The starting design was a 70-residue helical minibinder directed at the SF3 helicase domain of replication protein E1 from human papillomavirus type 41.

Target sequence: NSWRGIVHFLRYQGQEFLPFMCKMHNFLHHRPKKSTLVLCGPSDTGKSYFANGLNKFLDGHVLSFVSNGSHFWLSPLRGARCCLIDDATLTFWRYADQNMRALLDGYEISIDAKHRNPMQTRAPPLIITTNEDIMRLDEFKYLQTRTMYVYFNKPFPLKGNGQPL

Starting binder sequence: SERRRELERILDRVADLAEDGADDPERRERNMDRIQDIHAGMDPDAQSDFIDLLEANPDRLRLLIDFFLR

Backbone model:
């Protein structure tokens, strides 16, 4: 049963199952300021594996952040039920703090796509993975109240041959 | 044991809240708050034992997951 495995993995990472399910509820219901789920931890904790599985289960789109000043990397948000931003760097978080405030507050925003008219839409729920713990960085106070952080601090459990359990 | 029976009574109450709230969004939200309060009222060892009990009861685990994700 995949749900027992998920419960076991969350407990291994030190996360409380019921509070996690409350975050999931807020995320799926697209609650204002509570629709961005951030999985934070070092490499090899399983955060990307978990996030990719969840996004795939929800038929979500994948965003690839581009730091060249363009906002076209956001075009997959158009019509998406959720979106994944994998491996968000500090450069991404600074971009988000400056450019994504209305999006994270749940307001309707204009989302551009190359060769198409802008679309006014409320952004879908976001799943973000990162090594950066912005909850400990004062420059990101705005983002701290618009993200739901879940910490993955232990190595992904592996069998003796290095394969996932 | 008395501790096991206490946890089973708590699980029964949590399951009842999940079933009662299944079809009404406002009742679902209130019952989620009640379930969270029940969880928060247990000490960490009781919380851990409760989750062990839930893992041993797959139908109840599924019921609770469906409740939160609906």
């Amino acid at each position: 049963n995949s749900w027992r495995g998920i419960v076991h993995f969350l407990r291994y990472q030190g996360q409380e199952f019921l509070p996690f399910m409350c975050k999931m509820h807020n995320f799926l219901h697209h609650r204002p300021k509570k629709s961005t789920l951030v999985l934070c931890g070092p490499s090899d904790t399983g955060k990307s594996y978990f996030a990719n599985g969840l996004n795939k289960f929800l038929d979500g789109h994948v965003l690839s952040f581009v730091s060249n000043g363009s906002h076209f990397w956001l075009s997959p948000l158009r019509g998406a039920r959720c979106c994944l931003i994998d491996d968000a760097t500090l450069t991404f978080w600074r971009y988000a703090d400056q450019n994504m405030r209305a999006l994270l507050d749940g307001y309707e925003i204009s989302i551009d796509a190359k060769h198409r008219n802008p679309m006014q839409t409320r952004a879908p729920p976001l799943i973000i993975t990162t090594n950066e713990d912005i909850m400990r960085l004062d420059e990101f106070k705005y983002l701290q109240t618009r993200t739901m952080y879940v910490y993955f601090n232990k190595p992904f459990p592996l069998k003796g041959n290095g394969q996932p359990l | 044991s008395e501790r096991r029976r206490e946890l089973e009574r708590i699980l029964d109450r949590v399951a009842d809240l999940a079933e009662d709230g299944a079809d009404d969004p406002e009742r679902r939200e209130r019952n989620m708050d009640r379930i969270q309060d029940i969880h928060a009222g247990m000490d960490p060892d009781a919380q851990s034992d409760f989750i062990d009990l839930l893992e041993a009861n797959p139908d109840r685990l599924r019921l609770l997951i469906d409740f939160f994700l609906r």

Binder helix 4 lay on a hydrophobic patch that included the target's Trp3, Phe17, Leu18 and Met21. Helix 2 ran past the target's Pro19, Cys22 and His25, while helix 3 formed salt bridges with its Arg11. All structures and outcomes described here were computed, and none was measured in an experiment. Each variant was built on, and compared with, the best design so far, called the incumbent.

## Variant 1: Positions 16 and 39

Changing aspartate 16 to alanine and histidine 39 to tyrosine was predicted to improve binding. Position 16, in helix 1, had no consistent target contact before or after. In helix 2, His39 had touched the target's Glu16, Leu18 and Pro19, and tyrosine retained the last two. Its larger ring may suit those nonpolar side chains, but neither substitution was tested alone. Both were carried forward.

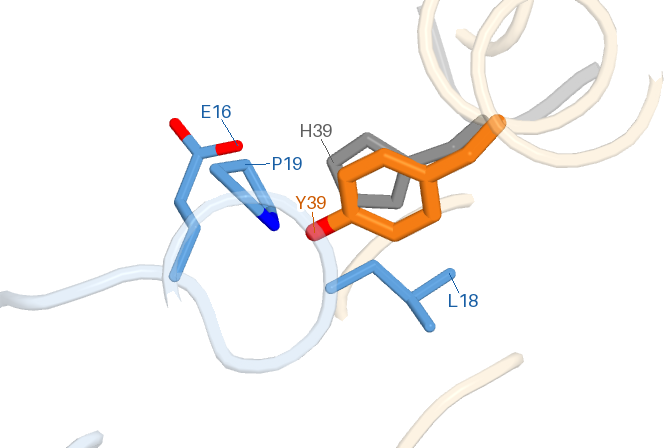
Histidine 39 to tyrosine, with the old side chain in gray, the new one in orange, and the target's Glu16, Leu18 and Pro19 in blue. Throughout, dashed lines are the polar contacts of just the one model drawn; the discussion ignores those that don't recur across predictions.

## Variant 2: Position 55

Glutamate 55 to threonine, in helix 3, was predicted to boost binding slightly and was kept. Threonine preserved a backbone hydrogen bond to the target's Arg4 and contact with its Val7, but gave up a hydrogen bond to its His8 and a salt bridge to its Arg11. Those polar links appeared dispensable, although the contacts did not explain the gain.

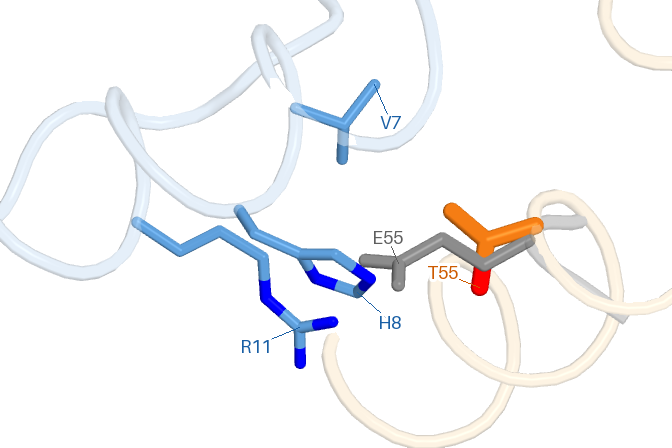
Glutamate 55 to threonine, beside the target's Val7, His8 and Arg11.

## Variant 3: Position 55 again

Threonine 55 to leucine left predicted binding about the same. Leucine covered more of the target, resting against Arg4 and His8 as well as Val7, while binder Leu61 lost touch with target Trp3. Extra hydrophobic bulk here seemed to offer no net benefit, and Thr55 stayed.

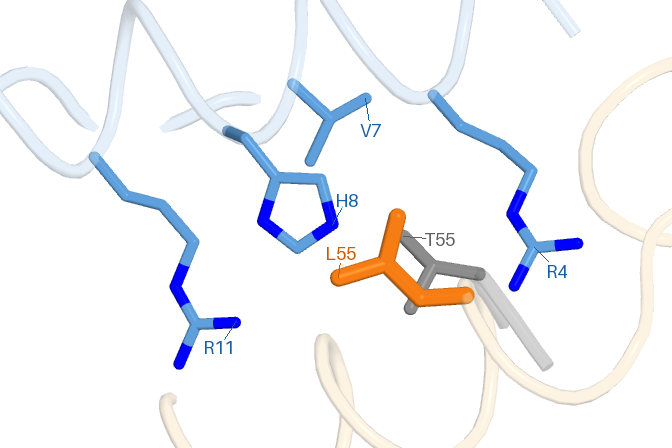
Threonine 55 to leucine, with the target's Arg4, Val7, His8 and Arg11.

## Variant 4: Positions 29 and 39

A variant combining glutamate 29 to tryptophan with tyrosine 39 to valine, both in helix 2, was expected to be a much weaker binder. Tryptophan kept glutamate's hydrogen bond to target His25, but replaced the salt bridge to target Arg31 with simple packing. Valine still reached target Leu18, yet could not supply the hydrogen bond that Tyr39 made to target Glu16 in the incumbent. Either substitution could have been responsible, and both were discarded.

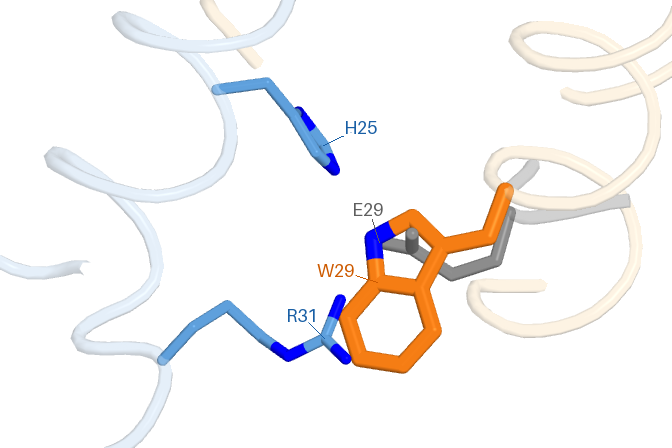
Glutamate 29 to tryptophan, near the target's His25 and Arg31.

## Variant 5: Position 19

Glutamate 19 to proline was predicted to impair binding and was dropped. Neither side chain made a lasting target contact from this site in helix 1. Proline lacks the amide hydrogen needed for helical hydrogen bonding, so it may have disturbed the fold supporting the interface. Among several distant shifts, binder Phe68 lost contact with target Leu18.

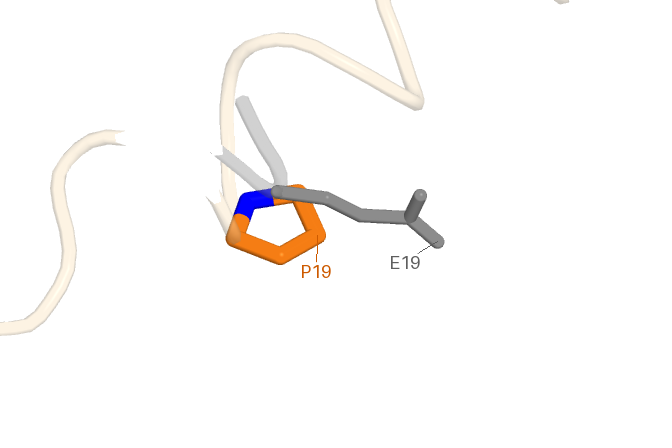
Glutamate 19 to proline, with no target residue near enough to be drawn.

## Variant 6: Position 29

The single substitution of glutamate 29 to proline was predicted to diminish binding. Proline retained none of glutamate's interactions with the target's His25 and Arg31. The cost could have come from those losses, from strain in helix 2, or from both. The incumbent stood.

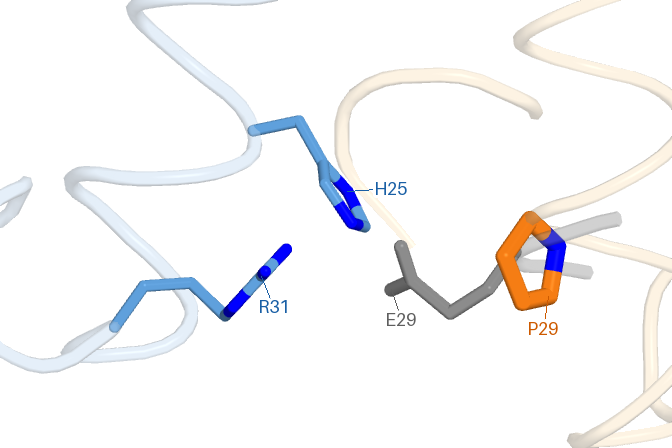
Glutamate 29 to proline, shown with the target's His25 and Arg31.

## Variant 7: Positions 29 and 65

Together, glutamate 29 to lysine and isoleucine 65 to leucine were predicted to impair binding severely. Lysine engaged neither His25 nor Arg31 of the target, and its positive charge may have been repelled by the arginine. In helix 4, leucine kept isoleucine's contacts with target Trp3 and Phe17 and added Met21. Lysine was thus the likelier cause, though the pairing left this unproven. Neither was retained.

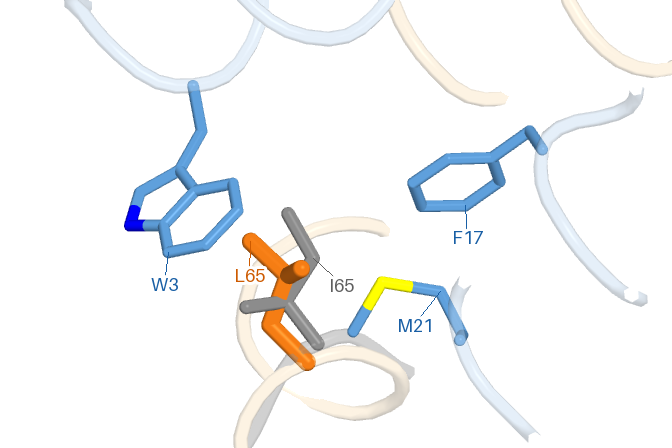
Isoleucine 65 to leucine, beside the target's Trp3, Phe17 and Met21.

## Variant 8: Position 32

Methionine 32 to histidine, in helix 2, made little difference to predicted binding. Both side chains leaned on target His25, and histidine added a hydrogen bond to it. Such a bond replaces bonds to water, which may explain why it brought no clear gain. The incumbent kept Met32.

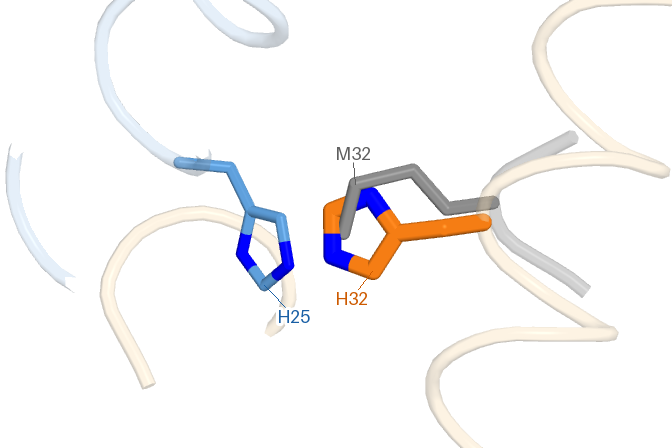
Methionine 32 to histidine, next to the target's His25.

## Variant 9: Positions 39 and 47

With tyrosine 39 to arginine and glutamine 47 to lysine, the design was expected to bind about as well as the incumbent. Both new side chains formed salt bridges with target Glu16, which Tyr39 had hydrogen-bonded and Gln47, in helix 3, had only grazed. Meanwhile, binder Ile51 parted from target Phe17, and binder Leu61 from target Trp3. Lost packing may have offset the new charge pairs, and the variant was set aside.

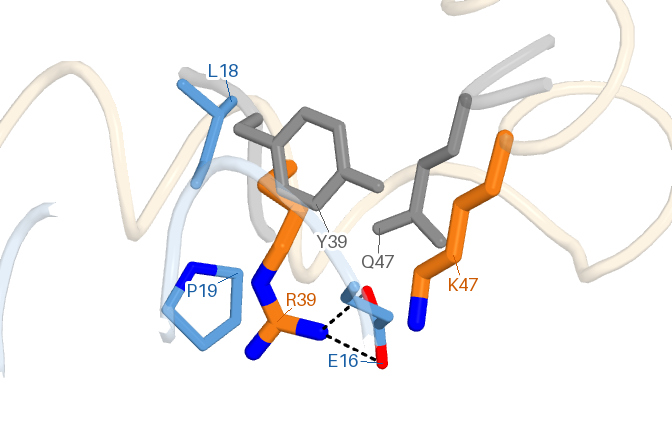
Tyrosine 39 to arginine and glutamine 47 to lysine, with the target's Glu16, Leu18 and Pro19.

## Variant 10: Positions 32, 36, 61 and 70

This variant combined methionine 32 to isoleucine, glutamine 36 to methionine, leucine 61 to phenylalanine and arginine 70 to glutamine. It was expected to be a stronger binder and became the incumbent.

In helix 2, Ile32 maintained the contact with target His25. Gln36 had touched only target Cys22, whereas Met36 also covered the target's Leu18 and Pro19. In helix 4, Phe61 added target Val7 to leucine's contacts with Trp3, Arg4 and Phe17. The terminal Gln70 made a backbone hydrogen bond to target His29, which arginine had merely brushed, and binder Arg28 also bonded to that histidine.

Fuller coverage of nonpolar surface plausibly helped, even though binder Ile51, Leu54 and Ile65 all lost contact with target Phe17. No single substitution could be given the credit.

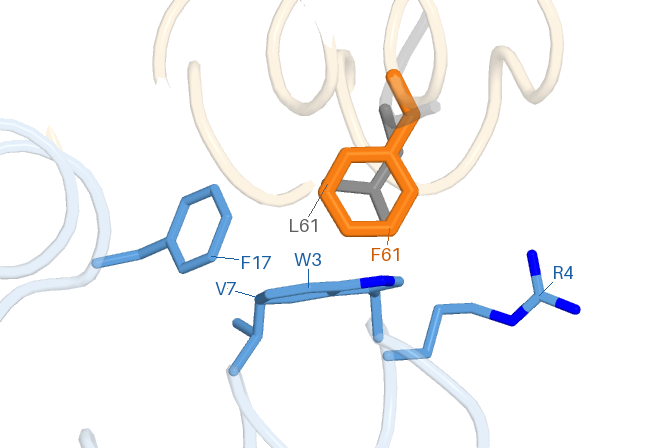
Leucine 61 to phenylalanine, among the target's Trp3, Arg4, Val7 and Phe17.

## Variant 11: Position 65

Isoleucine 65 to valine was predicted to leave binding essentially unchanged and was not adopted. Although one carbon smaller, valine still rested against target Trp3, suggesting that this contact did not need the whole isoleucine side chain.

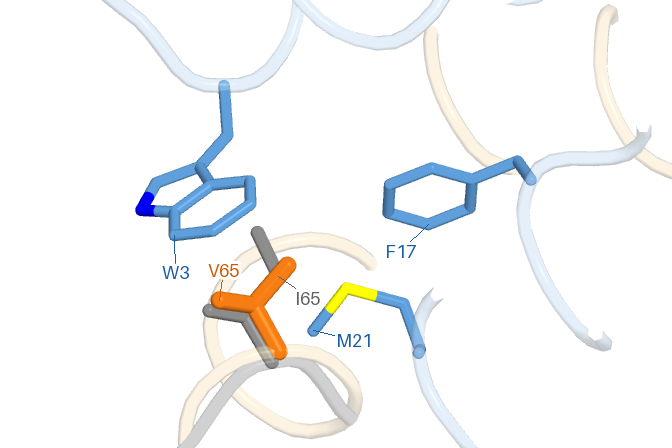
Isoleucine 65 to valine, near the target's Trp3, Phe17 and Met21.

## Variant 12: Position 36

Changing methionine 36 to isoleucine had no appreciable effect on predicted binding. The shorter, branched side chain held on to the target's Leu18 and Cys22 but no longer reached Pro19. Nonpolar contact with the first two may have been sufficient. Met36 remained.

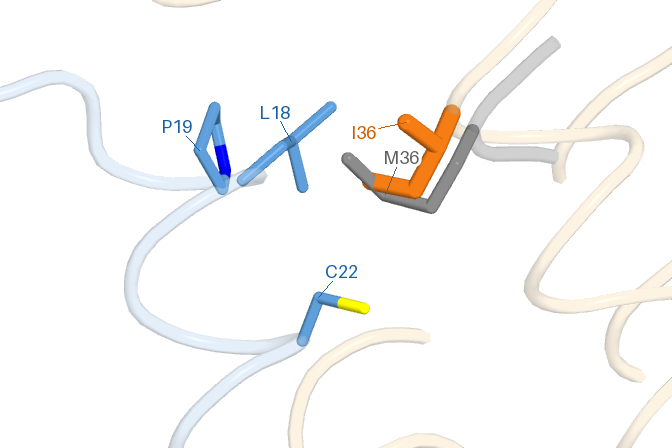
Methionine 36 to isoleucine, with the target's Leu18, Pro19 and Cys22.

## Variant 13: Positions 29 and 48

Glutamate 29 to asparagine, paired with serine 48 to aspartate, was predicted neither to boost nor to diminish binding noticeably. Asparagine kept the hydrogen bond to target His25, but lost the packing against it and the salt bridge to target Arg31. In helix 3, Asp48 preserved serine's backbone hydrogen bond to target Arg11. The Arg31 salt bridge therefore seemed nonessential, unless Asp48 compensated for it. The incumbent was retained.

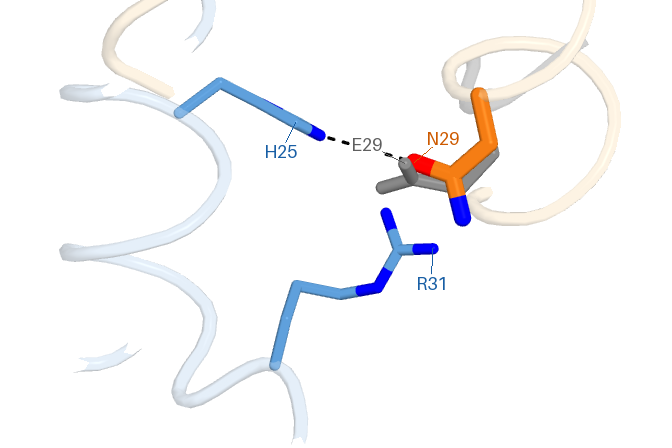
Glutamate 29 to asparagine, beside the target's His25 and Arg31.

## Variant 14: Positions 36, 39, 68 and 69

Methionine 36 to valine, tyrosine 39 to histidine, phenylalanine 68 to tryptophan and leucine 69 to alanine were jointly predicted to diminish binding sharply. In the incumbent, Met36 and Tyr39 had covered the target's Leu18 and Pro19. From helix 4, Phe68 had touched target Leu18, Met21 and Cys22, and Leu69 had met target Trp3, Met21, Met24 and Leu28. The variant could not be placed reliably on the target, so its contacts were unknown. Reshaping so much of the hydrophobic face probably spoiled the fit, and all four substitutions were rejected.

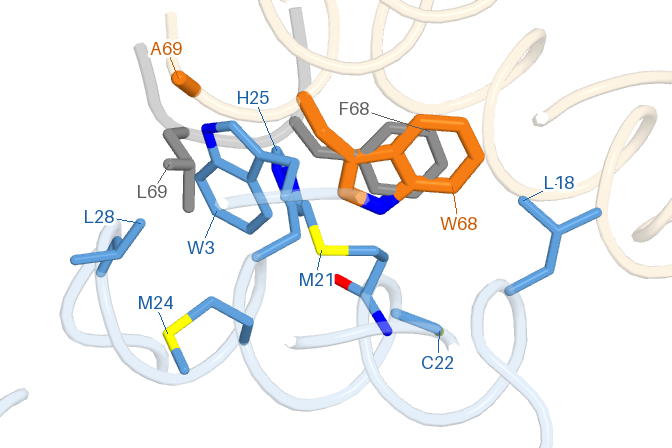
Phenylalanine 68 to tryptophan and leucine 69 to alanine, with the target's Trp3, Leu18, Met21, Cys22, Met24, His25 and Leu28.

## The final design and the target's preferences

Variant 10 was the best overall. It had a confidently modelled interface and was expected to be a far stronger binder than the starting design, from which it differed by Ala16, Ile32, Met36, Tyr39, Thr55, Phe61 and Gln70.

Final binder sequence: SERRRELERILDRVAALAEDGADDPERRERNIDRIMDIYAGMDPDAQSDFIDLLTANPDRFRLLIDFFLQ

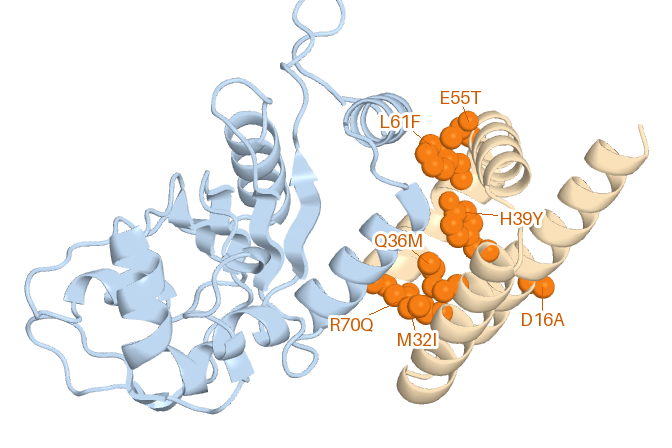
The final complex, with the target in pale blue, the binder in pale orange, and side chains that differ from the start as orange spheres.

The predictions favored a broad hydrophobic face on the binder. Phe61, Ile65 and Leu69 gathered around target Trp3, while Met36, Tyr39, Ile51 and Phe68 covered the region around target Leu18. Isoleucine served about equally well at binder position 36, as did valine at 65. At 55, threonine was slightly preferred to glutamate, and leucine did about as well as threonine.

Beside that face, the favored designs had a polar side chain at binder position 29, glutamate or asparagine, hydrogen-bonded to target His25, with binder position 32 resting on the same ring. Binder Asp52 supplied an acidic partner for target Arg11, but added salt bridges to target Glu16 brought no net gain. The predictions argued against proline at the binder's helical positions 19 and 29. With less certainty, because the substitutions came in groups, they also disfavored lysine or tryptophan at 29, valine at 39, and reshaping positions 36, 39, 68 and 69 at once.